The target was a DNA modification protein: MAIDYEVRHVSRAEVRDFIELHHYSHNINGLRVAHCFGLYDGDTMVGAMLYGGLAMANAWKKYGNSDAEVLELRRLVLIDDTPRNSESYFIGYPLRWLKRNTEVKTIVSYADPNYGHTGVIYRATNFEHVGMTAPGKVIMYNGKKYHDKAVRAKYKGELKPFAKELRQALAQGKAKYVKQLPKHIYVYKLRK

The starting design was a 64-residue minibinder: GKREEARRLARELLRRARRARTVAEARRLLEAFFDVVKEYGAYGDPELRRIYREFVKVERRLRR

Folding the sequences together gives this model.
């Protein structure tokens, strides 16, 4: 079946239900959202894309002269049974739209090999691989991943109860540090 | 519990959508599907994501 999807620039409200259904526990309330796009089969959304500020406050400085010149592709999700090239089809219009309608110069995307991603979509759509993030580690406890900084979390100068719990779990062998593979960093320059 | 009730209601909505004769009817049922997801807090449920894919197929069939 040929791809006959349409890409549209849409509001945060229009992608919310789709993202919340398809991205467990990752609602978008805490994200700094700049632009959203939907991939549509007729009038039914089959994919969503969200561009926003980089997760780390000063990370934009590597890529531009102001925070406003740099966006991260923060969410990219399609339903499971779209045609094979649907992701690459989807990503083209948002990049052209951002070039035409904004002063954004650089898009940053990460591919996380800890979730099986190496950035095939970014290589297929002319993003440049520019490096890797620093190696990291997480704490595995009761089947969940926690940031390694969680053992230092404080409230009013005192360790939070969960930070104490994690420290004890690590000391007892009930939790463990696990190395995380570096993420691949991809960059797309909207303007040369 | 709450998750199983959401799945039962979503399956019923899909059964009705499969019998829908118009795109507008199928889309009203999809709106009701999202109301179920919200009411029961069933975000990210694998079966509800599968049911969503079936709603996509229903609309596609009716649009032809």
């Amino acid at each position: 079946m040929a791809i006959d999807y349409e890409v549209r620039h849409v509001s945060r409200a229009e992608v919310r239900d789709f993202i919340e259904l398809h991205h467990y526990s990752h609602n978008i309330n805490g994200l700094r959202v700049a632009h959203c796009f939907g991939l549509y089969d007729g009038d039914t959304m089959v994919g969503a894309m969200l561009y926003g500020g980089l997760a780390m406050a000063n990370a934009w400085k590597k890529y531009g002269n102001s925070d406003a010149e740099v966006l991260e592709l923060r969410r990219l999700v399609l339903i499971d049974d779209t045609p094979r090239n649907s992701e690459s089809y989807f990503i083209g219009y948002p990049l052209r739209w951002l070039k035409r309608n904004t002063e954004v110069k650089t898009i940053v995307s990460y591919a996380d090999p800890n979730y099986g991603h190496t950035g095939v979509i970014y290589r297929a759509t002319n993003f440049e691989h520019v490096g890797m993030t620093a190696p990291g580690k997480v704490i595995m406890y009761n089947g969940k991943k926690y940031h390694d900084k969680a053992v230092r979390a404080k409230y009013k100068g005192e360790l939070k109860p969960f930070a104490k719990e994690l420290r004890q779990a690590l000391a007892q062998g009930k939790a463990k540090y696990v190395k995380q593979l570096p993420k691949h960093i991809y960059v797309y320059k909207l303007r040369k | 519990g709450k998750r199983e009730e959401a799945r039962r209601l979503a399956r019923e909505l899909l059964r009705r959508a499969r019998r829908a004769r118009t795109v507008a009817e199928a889309r009203r049922l999809l709106e009701a599907f999202f109301d179920v997801v919200k009411e029961y807090g069933a975000y990210g449920d694998p079966e509800l994501r599968r049911i969503y894919r079936e709603f996509v197929k229903v609309e596609r069939r009716l649009r032809r």

All structures were computational models, and every effect on binding was predicted from them rather than measured.

The first variant, K38->R/G44->H, had stronger predicted binding than the start and became the running best. In binder helix 2, R38 preserved the lysine's salt bridge to target D17. In the following loop, H44 kept the glycine's backbone hydrogen bond to target L21, added bonds to the backbone of target E20, H22 and Y24, and lay against target H22, H23 and Y24. Either replacement could have supplied the gain.

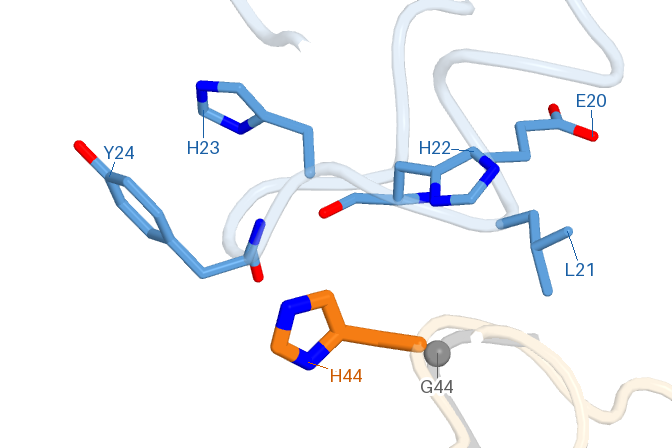
Binder G44->H near target E20, L21, H22, H23 and Y24, with the old side chain gray, the new one orange and target residues blue. These views use one predicted model apiece and draw its polar contacts as dashes; a bond that most other predictions lack is treated as absent in the text.

With Y52->V/R63->V, both in binder helix 3, computed binding went down sharply. Y52 had rested against target F18, L21, H22 and I79 and hydrogen-bonded to the backbone of target M45, while R63 had formed a salt bridge with target D41. Valine offers neither the ring nor the charge, and the variant could not be placed reliably on the target.

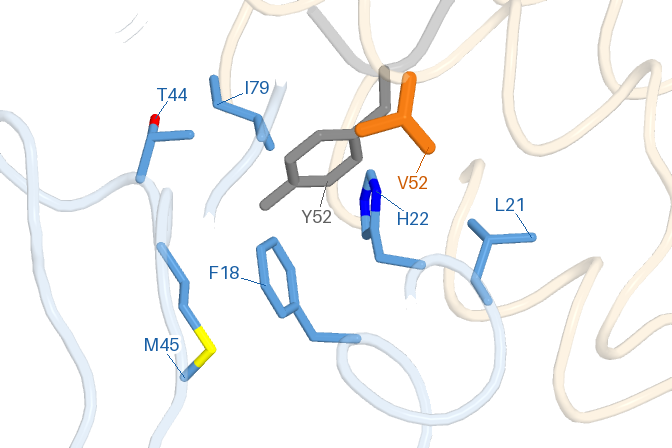
Binder Y52->V near target F18, L21, H22, M45 and I79.

H44->N/V56->F was predicted to weaken binding greatly. No dependable complex emerged, leaving the new contacts unknown. In helix 3, V56 had fitted against target D41, T44 and V46, where phenylalanine may have been too bulky, although losing the histidine ring from the loop could also have mattered.

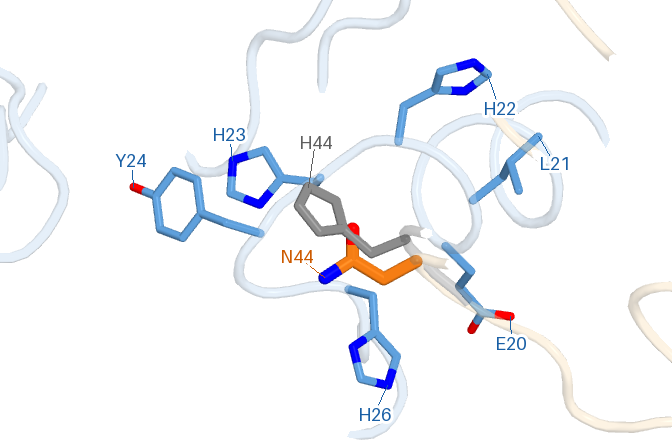
Binder H44->N near target E20, L21, H22, H23 and Y24.

Computed binding went up with R49->K/E59->D, and both helix 3 replacements entered the running best. K49 still lay against target L21 and H22 but lacked the arginine's salt bridge to target D80. The shorter D59 kept a hydrogen bond to target T44 while losing both a backbone bond and a close like-charge approach to target D43. Reduced repulsion was one possible benefit, but the contact changes were mostly losses and did not clearly explain the gain.

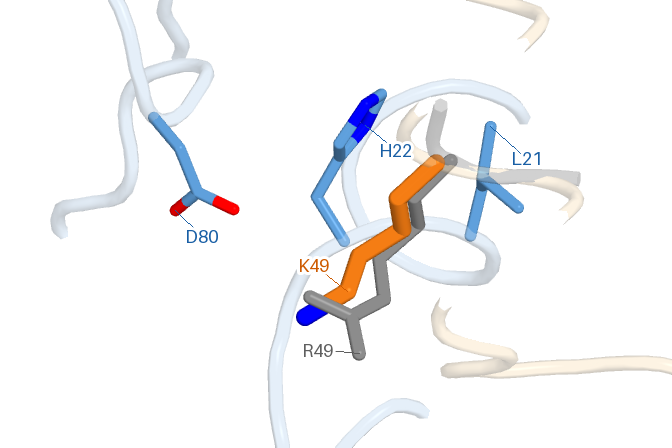
Binder R49->K near target L21, H22 and D80.

Predicted binding was weaker for F34->T/D59->E. In helix 2, F34 had covered target D17 and L21, whereas threonine reached only D17. E59 recovered its bond to the backbone of target D43. Lost hydrophobic contact with the target leucine, the return of the longer acid, or both may have been responsible.

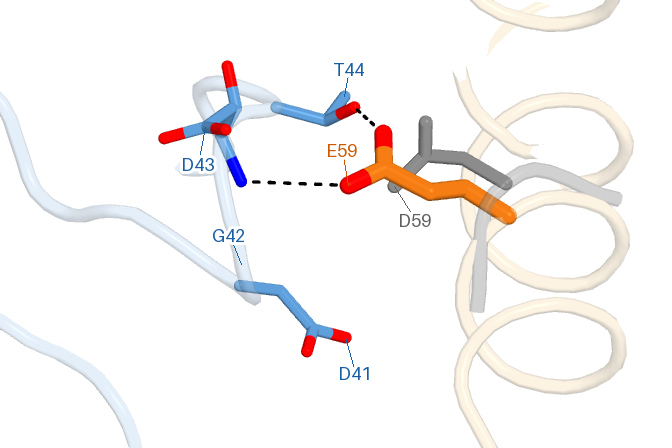
Binder D59->E near target D41, G42, D43 and T44.

Y52->S/D59->T made predicted binding much weaker. S52 hydrogen-bonded to target H22 but gave up all the tyrosine's packing and its bond to target M45. Because T59 preserved the hydrogen bond to target T44, the missing ring was the likelier cause.

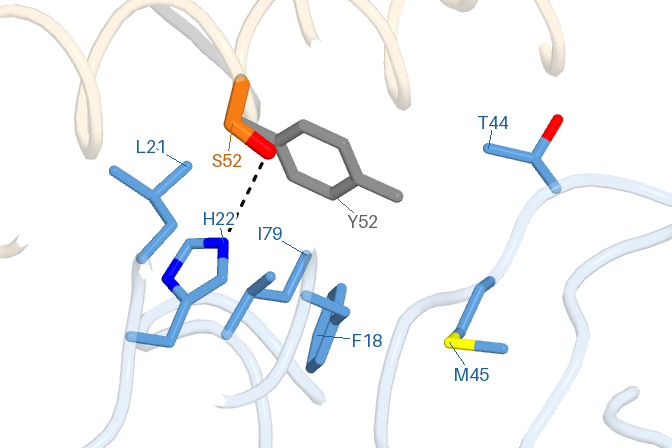
Binder Y52->S near target F18, L21, H22, M45 and I79.

For R53->H/D59->H, computed binding went down. From helix 3, R53 had formed salt bridges with target D80 and D81 and lain along target I79. The shorter, largely neutral histidine still reached I79 and hydrogen-bonded to D81, but made neither bridge. H59 only grazed target T44, so both positions lost polar contacts that probably helped.

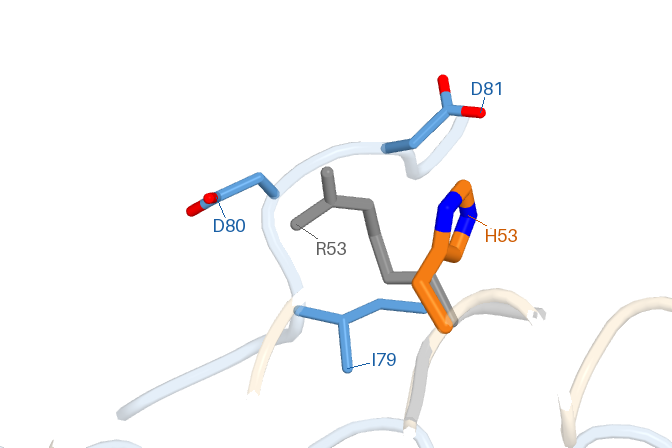
Binder R53->H near target I79, D80 and D81.

F33->M/D59->N was predicted to weaken binding severely, and its position on the target was uncertain. F33 in helix 2 had leaned on target L21, and D59 had bonded to target T44. Flexible methionine may have been a poor substitute for the rigid ring, but its effect could not be separated from that of the asparagine.

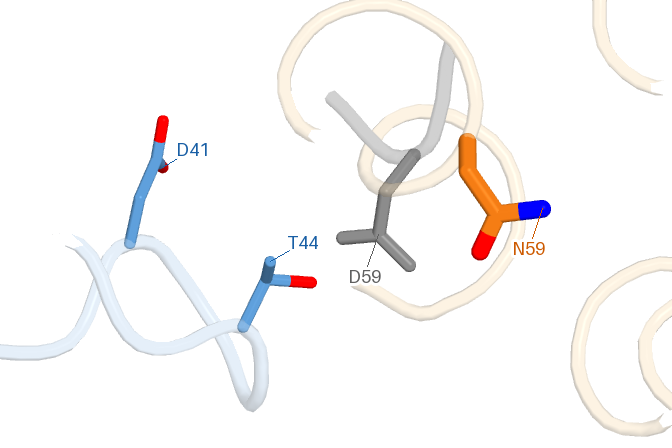
Binder D59->N, laid onto the earlier design's pose, near target D41 and T44.

R27->Q/H44->G gave stronger predicted binding and became the running best. In helix 2, Q27 stayed against target D43, exchanging the arginine's salt bridge there for a hydrogen bond to target T44. G44 gave up the histidine's packing but kept the backbone bond to target L21, suggesting that this loop position needed no side chain. Binder V23 also reached target D43, and binder Y52 gained contact with target T44 and M45, so the binder may have seated more closely.

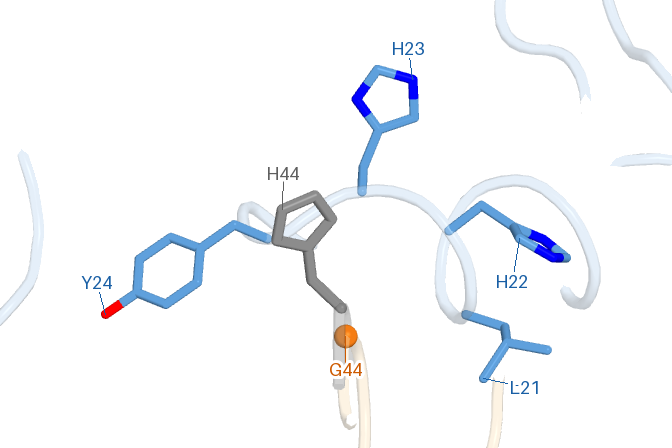
Binder H44->G near target L21, H22, H23 and Y24.

Computed binding went far down with Y52->H/D59->I. The smaller ring of H52 still met target F18, L21 and H22, but no longer reached target T44, M45 or I79. Nonpolar I59 could not reproduce the aspartate's hydrogen bonds, which in the running best went to target D43 and T44. New contacts elsewhere, including a salt bridge from binder K57 to target D81, evidently did not compensate.

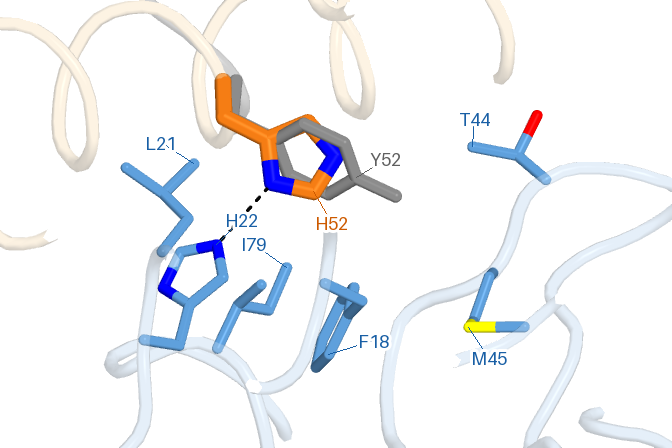
Binder Y52->H near target F18, L21, H22, T44, M45 and I79.

D59->K/R60->Y was predicted to weaken binding. K59 removed a like-charge pairing with target D43 and still bonded to target T44, but lost the bonds to their backbone. Next to it in helix 3, Y60 merely brushed target D41, whereas arginine had formed salt bridges with target D4 and D41. These losses plausibly outweighed any relief of repulsion.

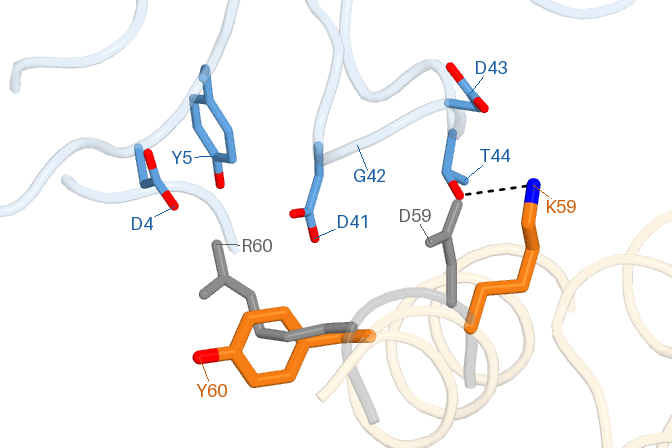
Binder D59->K/R60->Y near target D4, D41, D43 and T44.

R38->G/Y43->V left predicted binding essentially unchanged, and the running best was retained. G38 lost the salt bridge to target D17, while V43 in the binder loop rested on target E20 as the tyrosine had. Neither that bridge nor the loop's aromatic ring appeared essential, unless the two replacements offset each other.

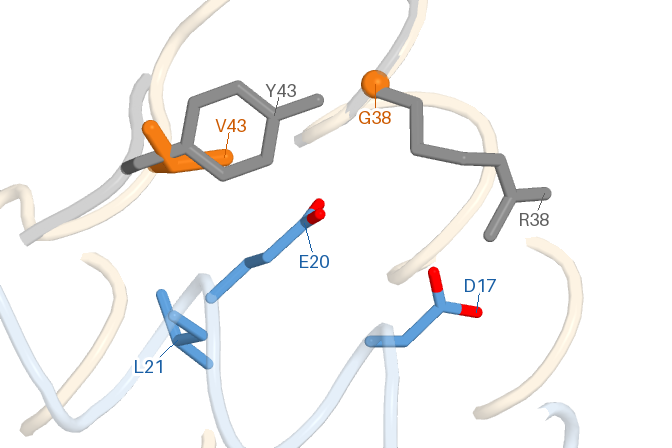
Binder R38->G/Y43->V near target D17, E20 and L21.

Predicted binding was far weaker with F34->A/R53->M. A34 touched only target D17, abandoning target F18 and L21. M53 kept the arginine's packing along target I79, D80 and D81 but had no charge to pair with the two acids. The decline could have reflected lost hydrophobic contact, lost salt bridges or both.

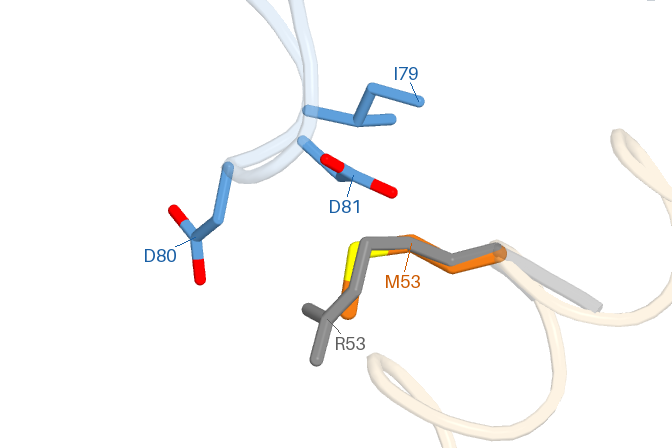
Binder R53->M near target I79, D80 and D81.

R38->Y/Y52->T sent computed binding steeply down and yielded no trustworthy bound arrangement. The salt bridge from R38 to target D17 had already seemed dispensable, which pointed to threonine's inability to span the tyrosine's site between target F18 and I79. A penalty from the bulky Y38 remained possible.

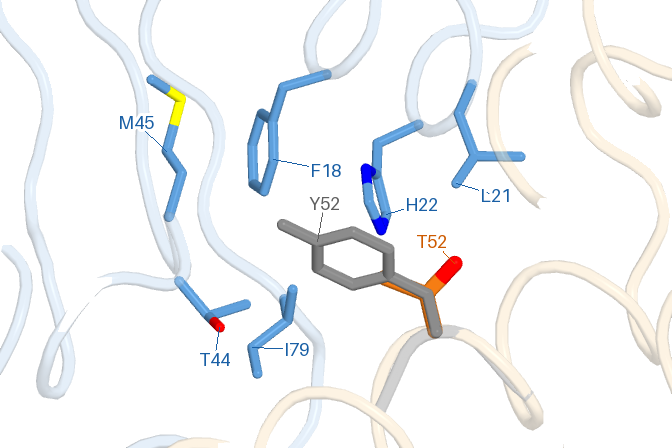
Binder Y52->T, laid onto the earlier design's pose, near target F18, L21, H22 and I79.

Y52->I/R63->H was predicted to weaken binding substantially, with a model too uncertain to assign contacts. Isoleucine is hydrophobic but lacks tyrosine's flat ring and hydroxyl, and histidine would be a poor replacement in the salt bridge from R63 to target D41.

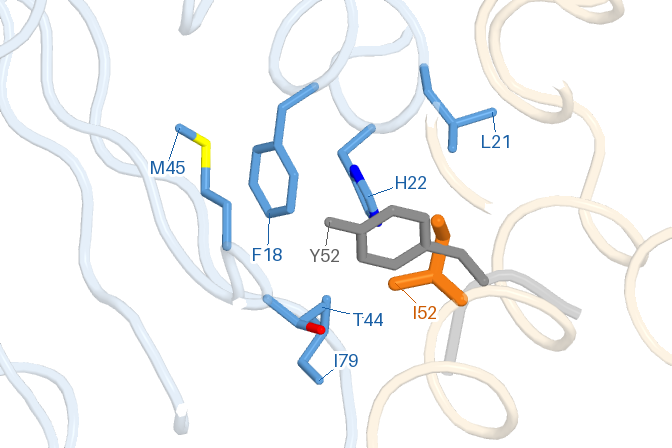
Binder Y52->I near target F18, L21, H22, M45 and I79.

With F34->S/Y52->Q, predicted binding was much weaker, and the binder found no convincing placement. Both original rings had lain against target F18 and L21, so exchanging them for polar side chains probably dismantled the hydrophobic center of the interface.

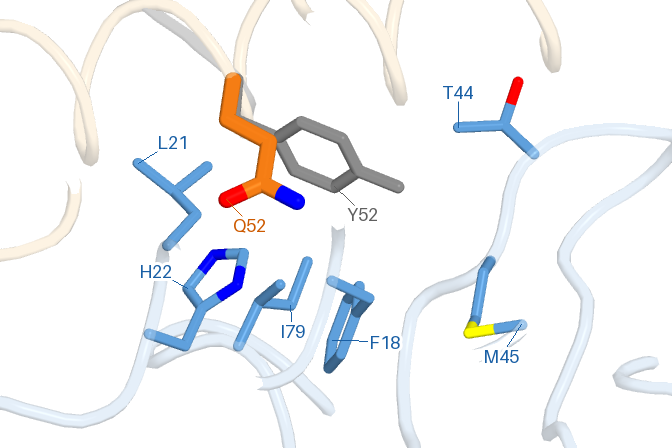
Binder Y52->Q, laid onto the earlier design's pose, near target F18, L21, H22 and I79.

Computed binding went down for G44->Y/D59->Y. Y44 added a backbone bond to target E20 and packing against target H22, H23 and Y24, much as histidine once had. Y59 touched target T44 without hydrogen bonding, and binder V23 and Q27 lost their hold on target D43. Disruption around position 59 may have outweighed the added loop contacts.

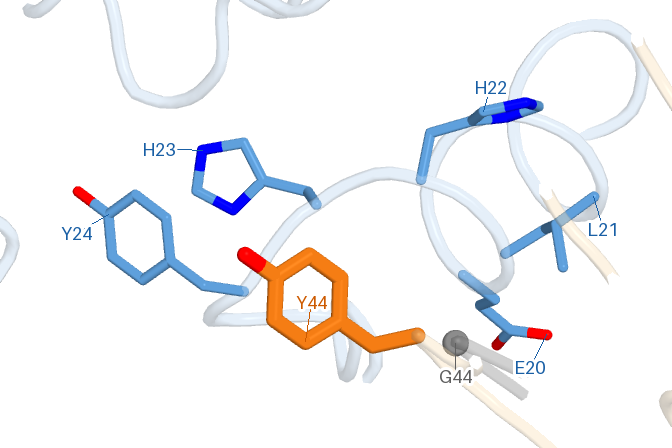
Binder G44->Y near target E20, L21, H22, H23 and Y24.

The best design overall carried R27->Q/K38->R/R49->K/E59->D and had far stronger predicted binding than the start: GKREEARRLARELLRRARRARTVAEAQRLLEAFFDVVREYGAYGDPELKRIYREFVKVDRRLRR

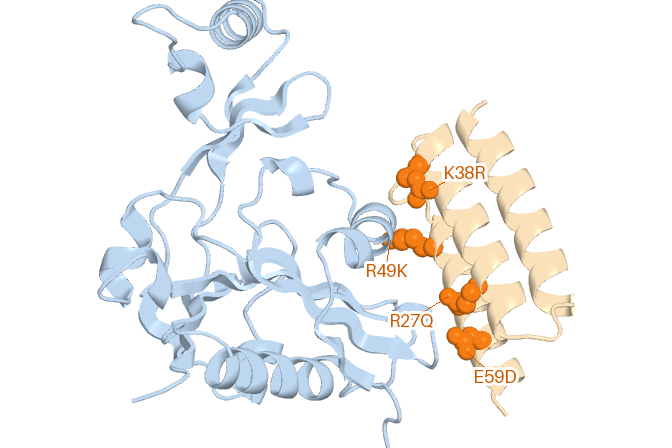
The final complex, with the target pale blue, the binder pale orange and side chains that differ from the start as orange spheres.

Replacements were always paired, so preferences at single positions remained inferences. The predictions most consistently favored an aromatic center: binder Y52 spanning target F18, L21, H22 and I79 and bonding to the backbone of target M45, with binder F33 and F34 also covering target L21. Around it, they favored arginines facing target acids, with binder R53 at D80 and D81, R60 at D4 and D41, and R63 at D41. Near target T44, they favored a compact valine at binder position 56 and hydrogen bonding from Q27 and D59, the latter despite the like charge of target D43. Lysine served at binder position 49 and glycine sufficed at 44, while 38 and 43 appeared tolerant. The predictions argued against shrinking or removing the central rings, neutralizing those three arginines, enlarging binder V56 or replacing the short acid at position 59.